Designing a minibinder against Myxobolidae calmodulin

A phenylalanine sits among acidic residues on one helix of our target, calmodulin from Myxobolidae, so a binder meets an oily ring and negative charges side by side.

The target sequence is: MSGELKEAFNHNDHNGNGRITFTELDSALRCLGKMHTATELKDLVKDMGKSETDLFNMDDFRSLCDNIRRDIFNSKNVVLDAFKTFDKNEDGFVSVAEIRHILTTMGEKLSDEEAKDFIKDADPEGNGRIQYAQFCNSLTESVH

The starting minibinder, 69 residues long, is: MSYYERELKRYERLYKLVEKEIKYLEKYFDDNPPSSISKDDVEYYKILLFLEARYKRKIKQYKEAIENE

Predicted starting complex, target first:
Amino acid sequence: MSGELKEAFNHNDHNGNGRITFTELDSALRCLGKMHTATELKDLVKDMGKSETDLFNMDDFRSLCDNIRRDIFNSKNVVLDAFKTFDKNEDGFVSVAEIRHILTTMGEKLSDEEAKDFIKDADPEGNGRIQYAQFCNSLTESVH
Amino acid sequence: MSYYERELKRYERLYKLVEKEIKYLEKYFDDNPPSSISKDDVEYYKILLFLEARYKRKIKQYKEAIENE
Repeated sequence: MSGELKEAFNHNDHNGNGRITFTELDSALRCLGKMHTATELKDLVKDMGKSETDLFNMDDFRSLCDNIRRDIFNSKNVVLDAFKTFDKNEDGFVSVAEIRHILTTMGEKLSDEEAKDFIKDADPEGNGRIQYAQFCNSLTESVH
Repeated sequence: MSYYERELKRYERLYKLVEKEIKYLEKYFDDNPPSSISKDDVEYYKILLFLEARYKRKIKQYKEAIENE
């Protein structure tokens, strides 16, 4: 990881002076396989106290690499778009059958019983489908 | 066991499973070239990060509810 990070930065450091532009930063992050939109990167840079017109050193680049997996992926729009990927009918719902399929076939595959536990959380009334926009808003809801 | 205690244990269990999945996918993403990583794997990872945040909040809320019983 550390060596790959240096290679990506140096490959995009076209002036060779240890400082890269926002466009070069975007390219360097993509060389490492980071998945971000331009808007997401702009927001992260702003959170560091910088802007698109600033130059970025290796430490800035490393900090962004550490944060992109979590900060970009936690935004509400990113999560909503992720659920949309699995919304086969494009109707604002993901079926329980699709969620069970995902949980038991992707990643380190969960057992059927473990999948049931997640489904109880997402579909507590047993409707057979998850209204994911409402589910995503639950981070702001009180425990009842 | 009270309702709050049962719910706390449930969300603690869910949180552990989500953390395990996240660690698995992060290692997978680190160990594989970007061209071999499917879009669905990445989208699932994003959902897991949401679930991690949700379950951490649920655990905190139920712990507070138990203290106030």

That ring is the target's Phe118, and both binder helices reach it. The first also runs past the target loop around Gly107, while the second crosses a hydrophobic surface that includes Phe86 and Phe135. All structures and binding outcomes here come from computation, with none measured. Each candidate is made from the parent, the best design so far, and its substitutions are carried forward only if it ranks higher.

1. What does F50K do in the second helix? It gives a far poorer predicted binder. The binder's Phe50 lies against the target's Val79, Phe135, Cys136 and Leu139, whereas lysine keeps only Val79 and Leu139. Losing the ring and putting a charge in oily surroundings probably both cost something.

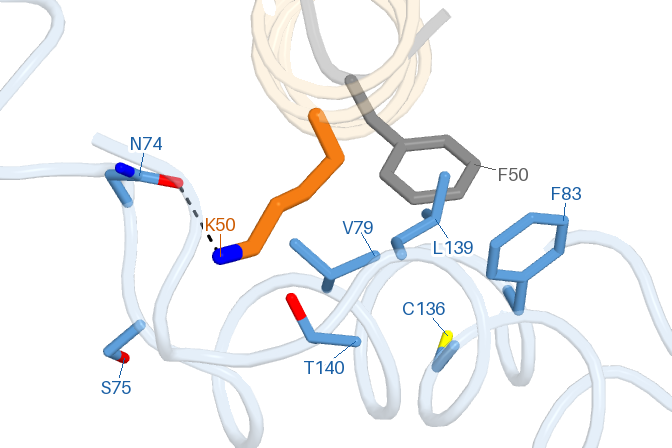
F50K is shown near target Val79, Cys136 and Leu139, with the old side chain gray, the new one orange and target residues blue. These views use one predicted model apiece and draw its polar contacts as dashes; the text counts only contacts that most of the models share.

2. How does Y24W fare in the first helix? The modelled interface improves, and this candidate becomes the parent. Both rings rest on the target's Gly107 and Glu108. The partners are unchanged, but tryptophan's broader face may cover the exposed backbone around the glycine more fully.

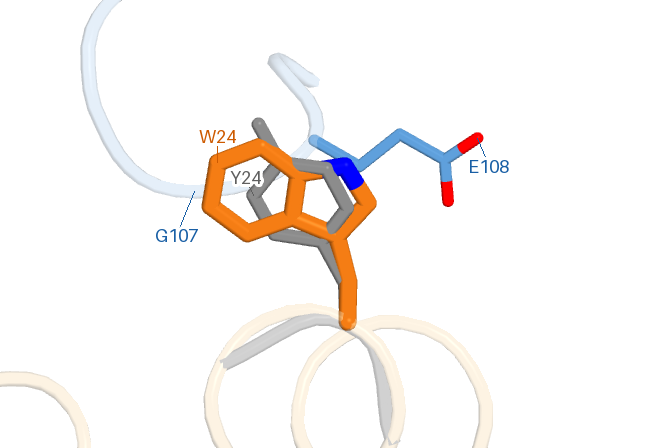
Y24W lies beside target Gly107 and Glu108, with the old binder overlaid on the new pose.

3. And D30V, late in the first helix? It ranks about level with the parent. Aspartate touches the target's Thr37, while valine meets Cys31 and Leu32. The binder's Glu26 and Phe29 also gain contacts, so extra contacts need not mean a better design.

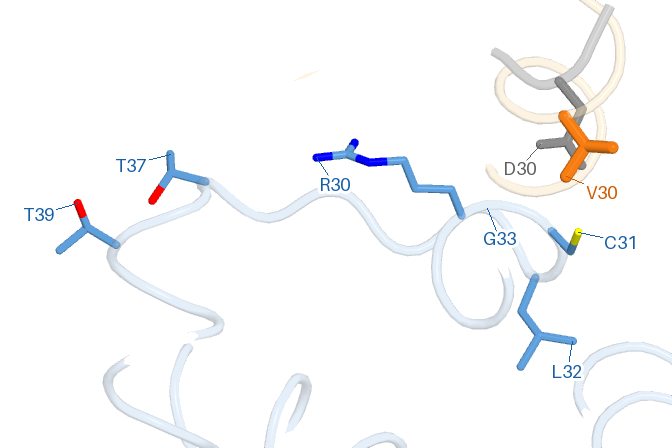
D30V appears with target Cys31, Leu32 and Thr37.

4. What follows from pairing F50R with L51V in the second helix? The candidate scores below the parent. Arginine hydrogen-bonds to the backbone of the target's Cys136 but loses Phe135, valine falls short of the target's Phe118, and the binder settles differently. Poorer hydrophobic filling is a plausible cause, though neither substitution is isolated.

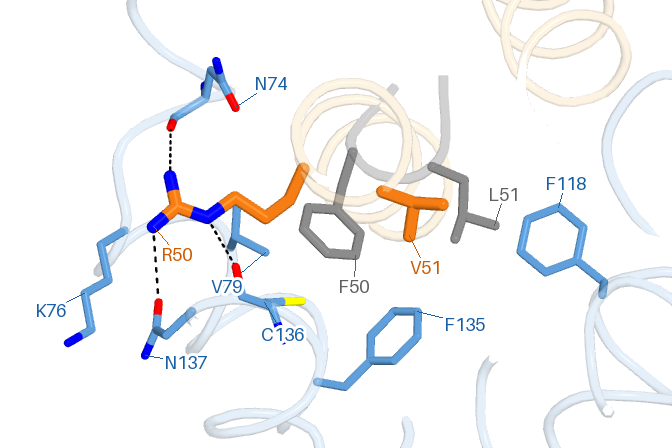
F50R and L51V are shown with target Val79, Phe118, Phe135 and Cys136.

5. Suppose we combine L14F and I47Q, one in each helix? The design is far less likely to bind, by the model. In the parent, Leu14 meets the target's Asp117 and Phe118, and Ile47 its Ala82, Phe83 and Phe86. The candidate cannot be placed reliably, so crowding by the ring or misplaced polarity from glutamine remains a guess.

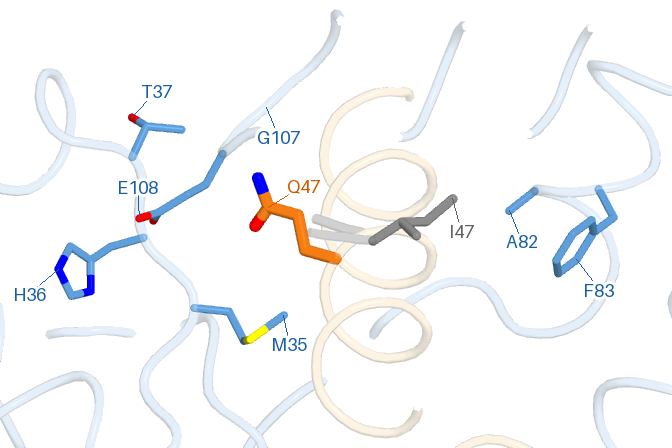
I47Q is drawn with target residues including Ala82 and Phe83.

6. What about K46T with L49M, both in the second helix? The modelled interface deteriorates. The binder's Lys46 spans the target's Met35, Ile72, Val78 and Ala82, but threonine retains only Ala82. Methionine trades the target's Met35 and Ile72 for Thr37. Lysine's long carbon chain may supply packing that a short side chain cannot.

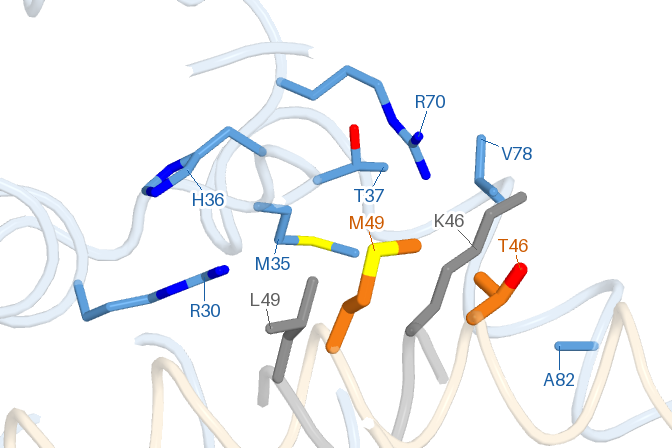
K46T and L49M appear with target Met35, Thr37, Val78 and Ala82.

7. Where does Y55K, in the second helix, rank? Lower than the parent. Tyrosine leans on the target's Phe118 and hydrogen-bonds to its Asp121. Lysine makes a salt bridge to Asp121 but leaves Phe118, which suggests that a charge pair cannot replace a ring with a polar tip here.

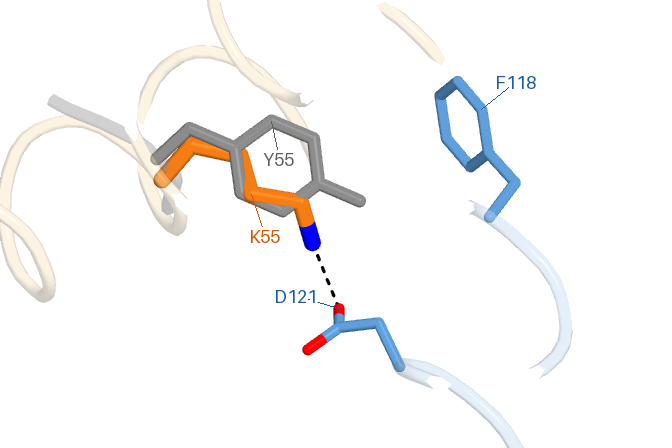
Y55K is shown beside target Phe118 and Asp121.

8. What happens with L17F and E26L in the first helix and A53T in the second? The candidate scores far below the parent. At binder position 17, the ring leaves the target's Phe118 for Leu103 and Leu110. Leucine cannot keep the salt bridge to the target's Arg30, and threonine only grazes its Phe73, where alanine fits closely. The binder's Val18 and Tyr55 also lose Phe118, so uncovering that ring may contribute.

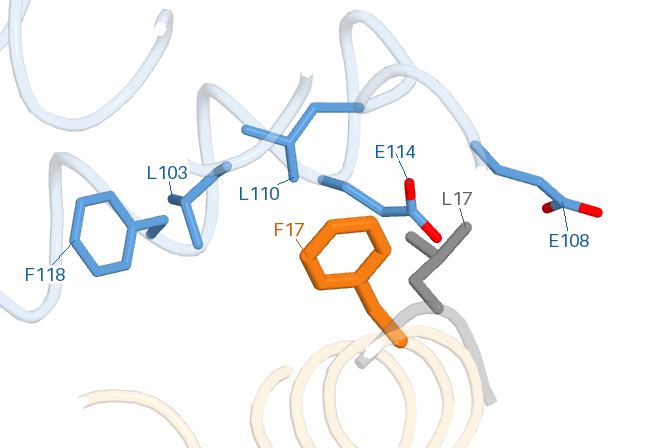
L17F sits among target Leu103, Leu110, Glu114 and Phe118.

9. How do Y11A and E43K, one per helix, work together? They make a much poorer predicted binder. Alanine gives up tyrosine's packing and hydrogen bond with the target's Asp121. Lysine keeps the target's Ala82 and Thr85 but loses Phe86, and the binder's Leu51 slips off the target's Phe118. Either substitution could be responsible.

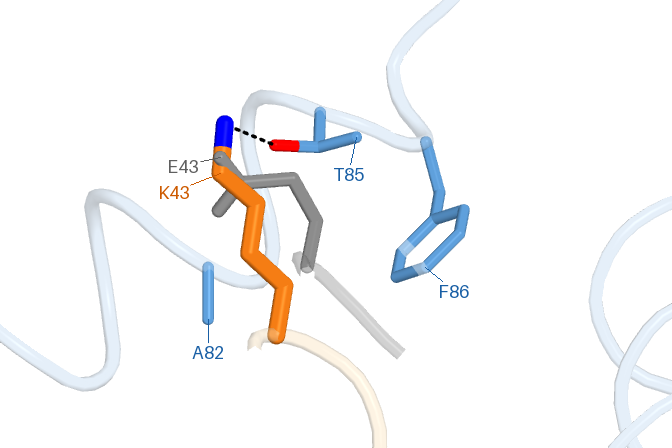
E43K appears with target Ala82, Thr85 and Phe86.

10. What of E21H in the first helix with R57T in the second? This pair ranks lower. The parent's Glu21 and Arg57 hydrogen-bond to the target backbone at Glu108 and Leu139, respectively, while their replacements make only glancing contact. The binder's Leu17 and Val18 also lose the target's Phe118, so the cost may extend beyond those bonds.

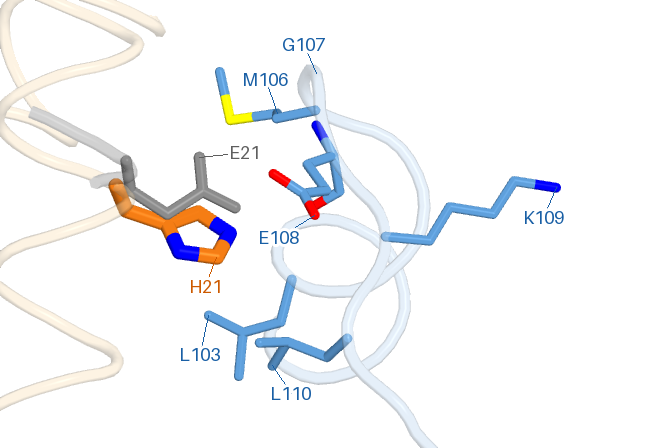
E21H is shown near target Leu103, Glu108 and Leu110.

11. What comes of L25Y in the first helix and P34I in the connecting loop? The result is a better predicted binder and the new parent. Tyrosine keeps leucine's contact with the target's Gly107 and adds a hydrogen bond to its backbone. Neither proline nor isoleucine engages the target consistently. The new bond is a reasonable explanation, although an effect on the binder's loop remains possible.

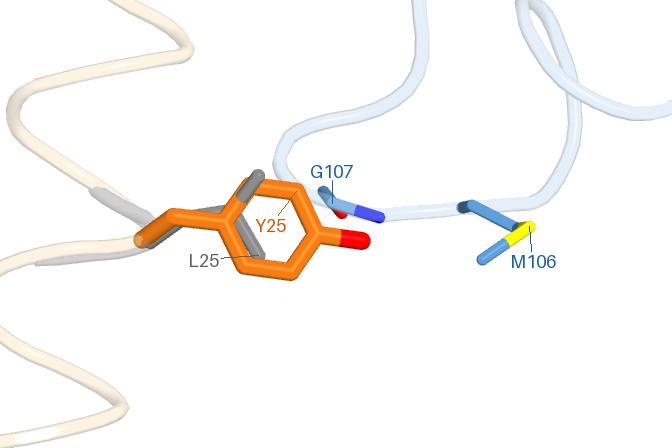
L25Y lies by target Met106 and Gly107, with the old binder overlaid on the new pose.

12. How does the model treat F29Y in the first helix with L51M and E52V in the second? It places them below the parent. Methionine exchanges the target's Phe118 for Leu139, and valine meets its Arg30 in place of glutamate's faint contact with Arg70. Binder position 29 stays unengaged. The lost Phe118 contact may matter, as may a broken hydrogen bond from the binder's Arg54 to the target's Ser138.

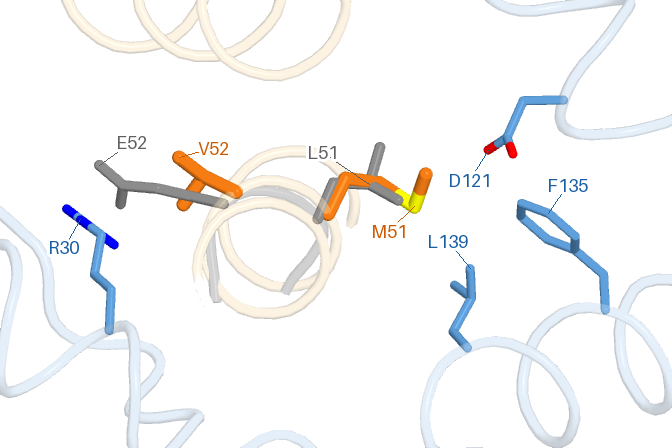
L51M and E52V appear with target Arg30, Phe135 and Leu139, the old binder superimposed on the new pose.

13. What if the second helix takes D41V, Y45D and F50W? The modelled interface deteriorates sharply. Valine fits more closely against the target's Met106, but aspartate loses its Phe73 and most contact with Arg69. Tryptophan misses the target's Phe83 and Leu139, hinting that a larger ring fits less well, though its share of the loss is unknown.

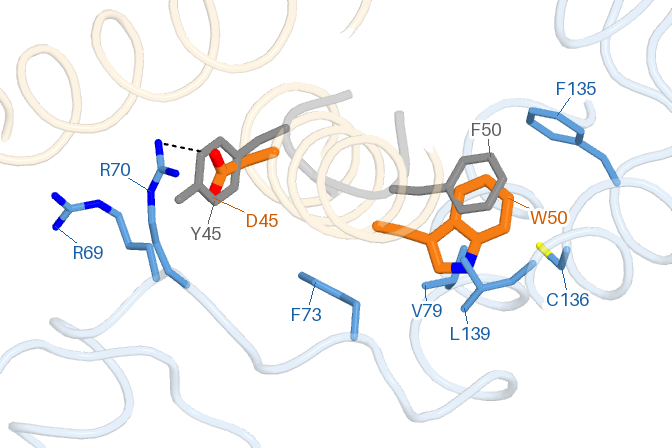
F50W and Y45D are drawn with target Arg69, Phe73, Val79, Phe135 and Leu139.

14. And L17H in the first helix, with Y44H and Y45M in the second? This candidate ranks far lower. The binder's His17 hydrogen-bonds to the target backbone at Leu103 but leaves Glu114 and Phe118. His44 in the binder loses the target's Leu103 and Met106, and methionine abandons its Arg69 and Phe73 for Met35. Polar rings may serve these oily patches poorly, and the binder's Glu21 also loses its hold on the target loop.

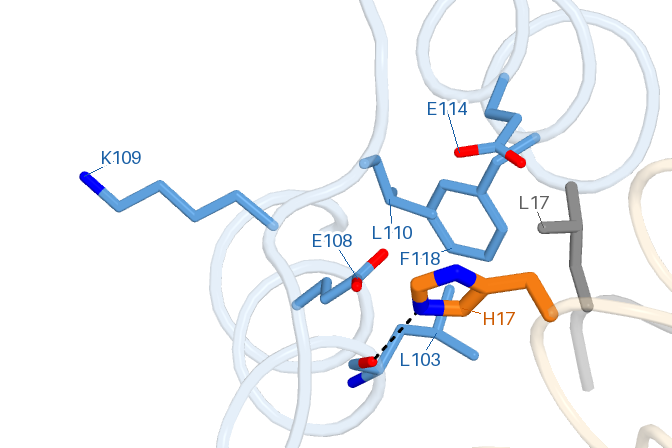
L17H is shown among target Leu103, Leu110, Glu114 and Phe118.

15. What does Y55H do on its own? Binding becomes less likely, by the model. Histidine only brushes the target's Phe118 and Asp121, and tyrosine's hydrogen bond is gone. Together with Y55K, this suggests that the position needs both a ring and enough reach to serve both partners.

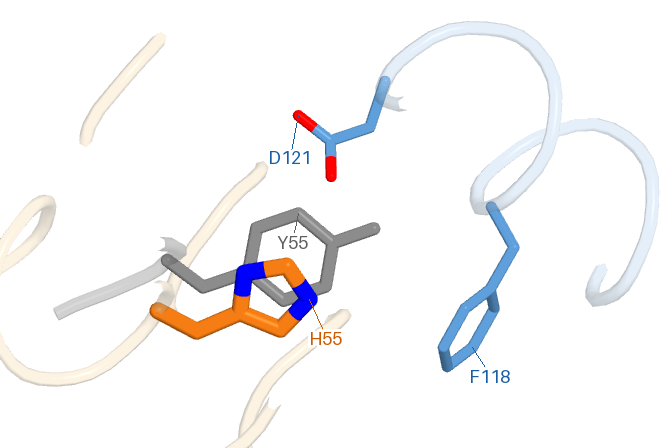
Y55H appears beside target Phe118 and Asp121.

16. How does E21N with R57E compare with the parent? The two designs score about alike. Asparagine loses the target's Leu110 but preserves the backbone hydrogen bond to Glu108, which histidine at this position lacks. Binder position 57 only skims the target's Leu139 before and after, perhaps explaining why reversing its charge is tolerated.

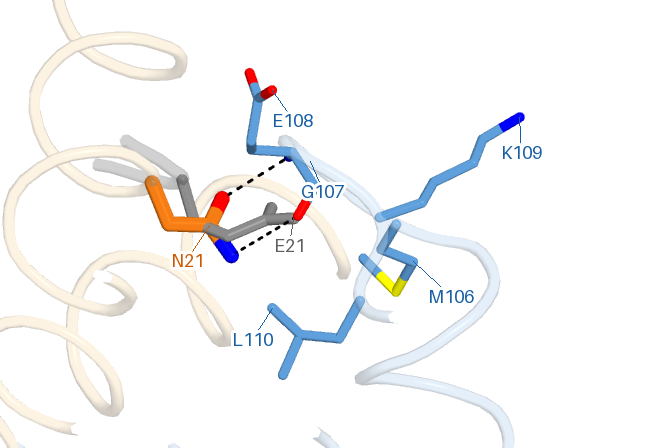
E21N lies near target Glu108 and Leu110.

17. What results from F29N and E52M, one in each helix? They give a poorer predicted binder. Binder position 29 has no lasting partner either way. Methionine meets the target's Arg30 instead of brushing Arg70, and the binder sits differently. These contacts do not clearly explain the decline.

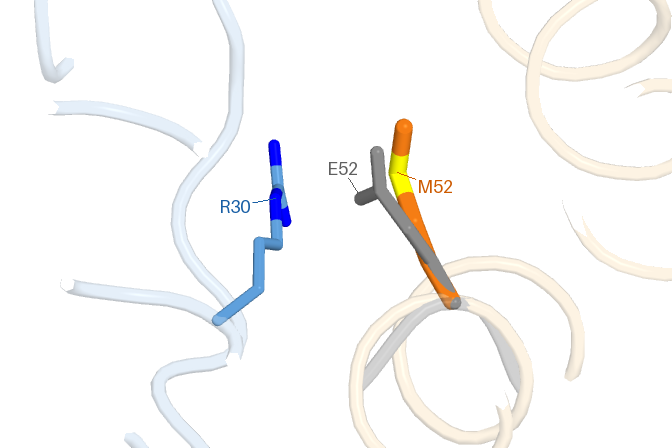
E52M is shown with target Arg30, the old binder overlaid on the new pose.

18. What is the effect of K27F in the first helix? The candidate ranks below the parent. Neither side chain holds a contact with the target, so the interface offers no explanation. An exposed oily ring may simply suit the binder's surface less well than lysine.

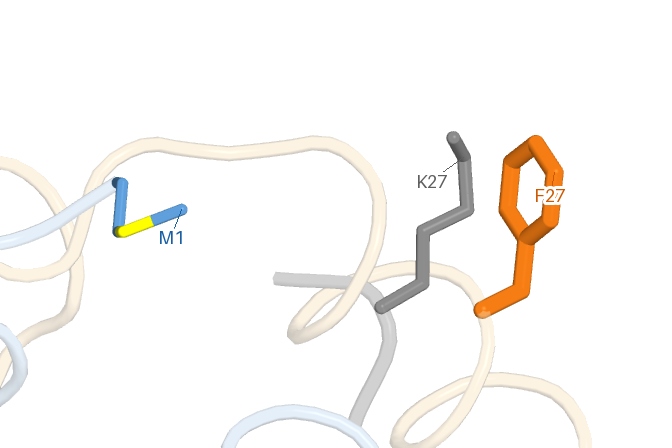
K27F is drawn with target Met1.

19. How do R10F in the first helix and E43A and Y44F in the second fare? The modelled interface improves, and all three are kept. Where arginine only grazes the target's Asp117, Lys120 and Asp121, phenylalanine lies firmly against them. Alanine retains the target's Ala82, Thr85 and Phe86, and the binder's Phe44 retains the target's Ile102, Leu103 and Met106. Added packing and fewer polar groups on oily surfaces may both help, but no single substitution can be credited.

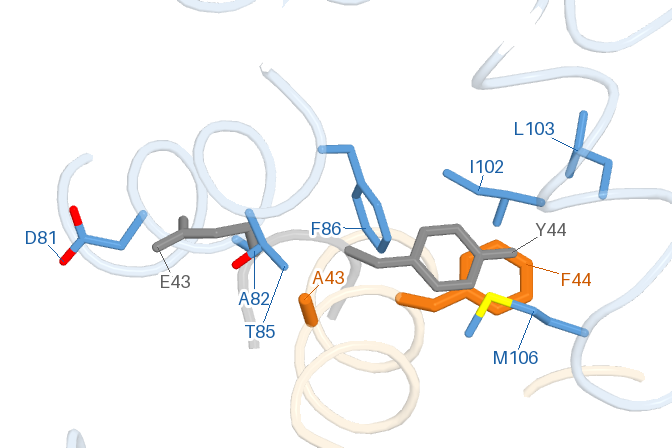
Y44F and E43A appear with target Ala82, Thr85, Phe86, Ile102, Leu103 and Met106.

The best design carries R10F, Y24W, L25Y, P34I, E43A and Y44F, and is a far better predicted binder than the start, with a confidently modelled interface.

Its sequence is: MSYYERELKFYERLYKLVEKEIKWYEKYFDDNPISSISKDDVAFYKILLFLEARYKRKIKQYKEAIENE

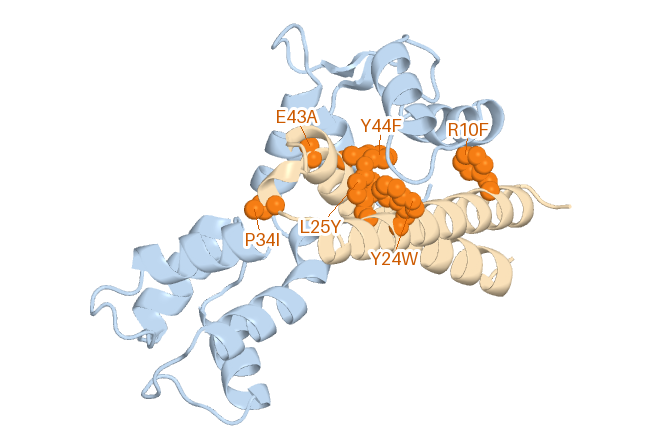
The final complex shows the target in pale blue and the binder in pale orange, with side chains that differ from the start as orange spheres.

So what does this target want? The predictions favor a hydrophobic center, with the binder's Phe44, Ile47 and Phe50 on the oily surface and its Leu14, Leu17, Val18, Leu51 and Tyr55 around the target's Phe118. Single substitutions give the clearest evidence, supporting phenylalanine at binder position 50, tyrosine at 55 and tryptophan at 24. Support for phenylalanine at 10 and 44, tyrosine at 25 and alanine at 43 comes only from combinations.

Around that center, the favored design has polar groups with definite partners: binder positions 21 and 25 hydrogen-bond to the target loop's backbone, and the binder's Tyr11, Arg13 and Arg54 engage the target's Asp117 or Asp121. The predictions argue against putting charged or polar groups into the oily center, shortening side chains that bridge neighboring patches, and gaining new contacts at the price of uncovering the target's Phe118.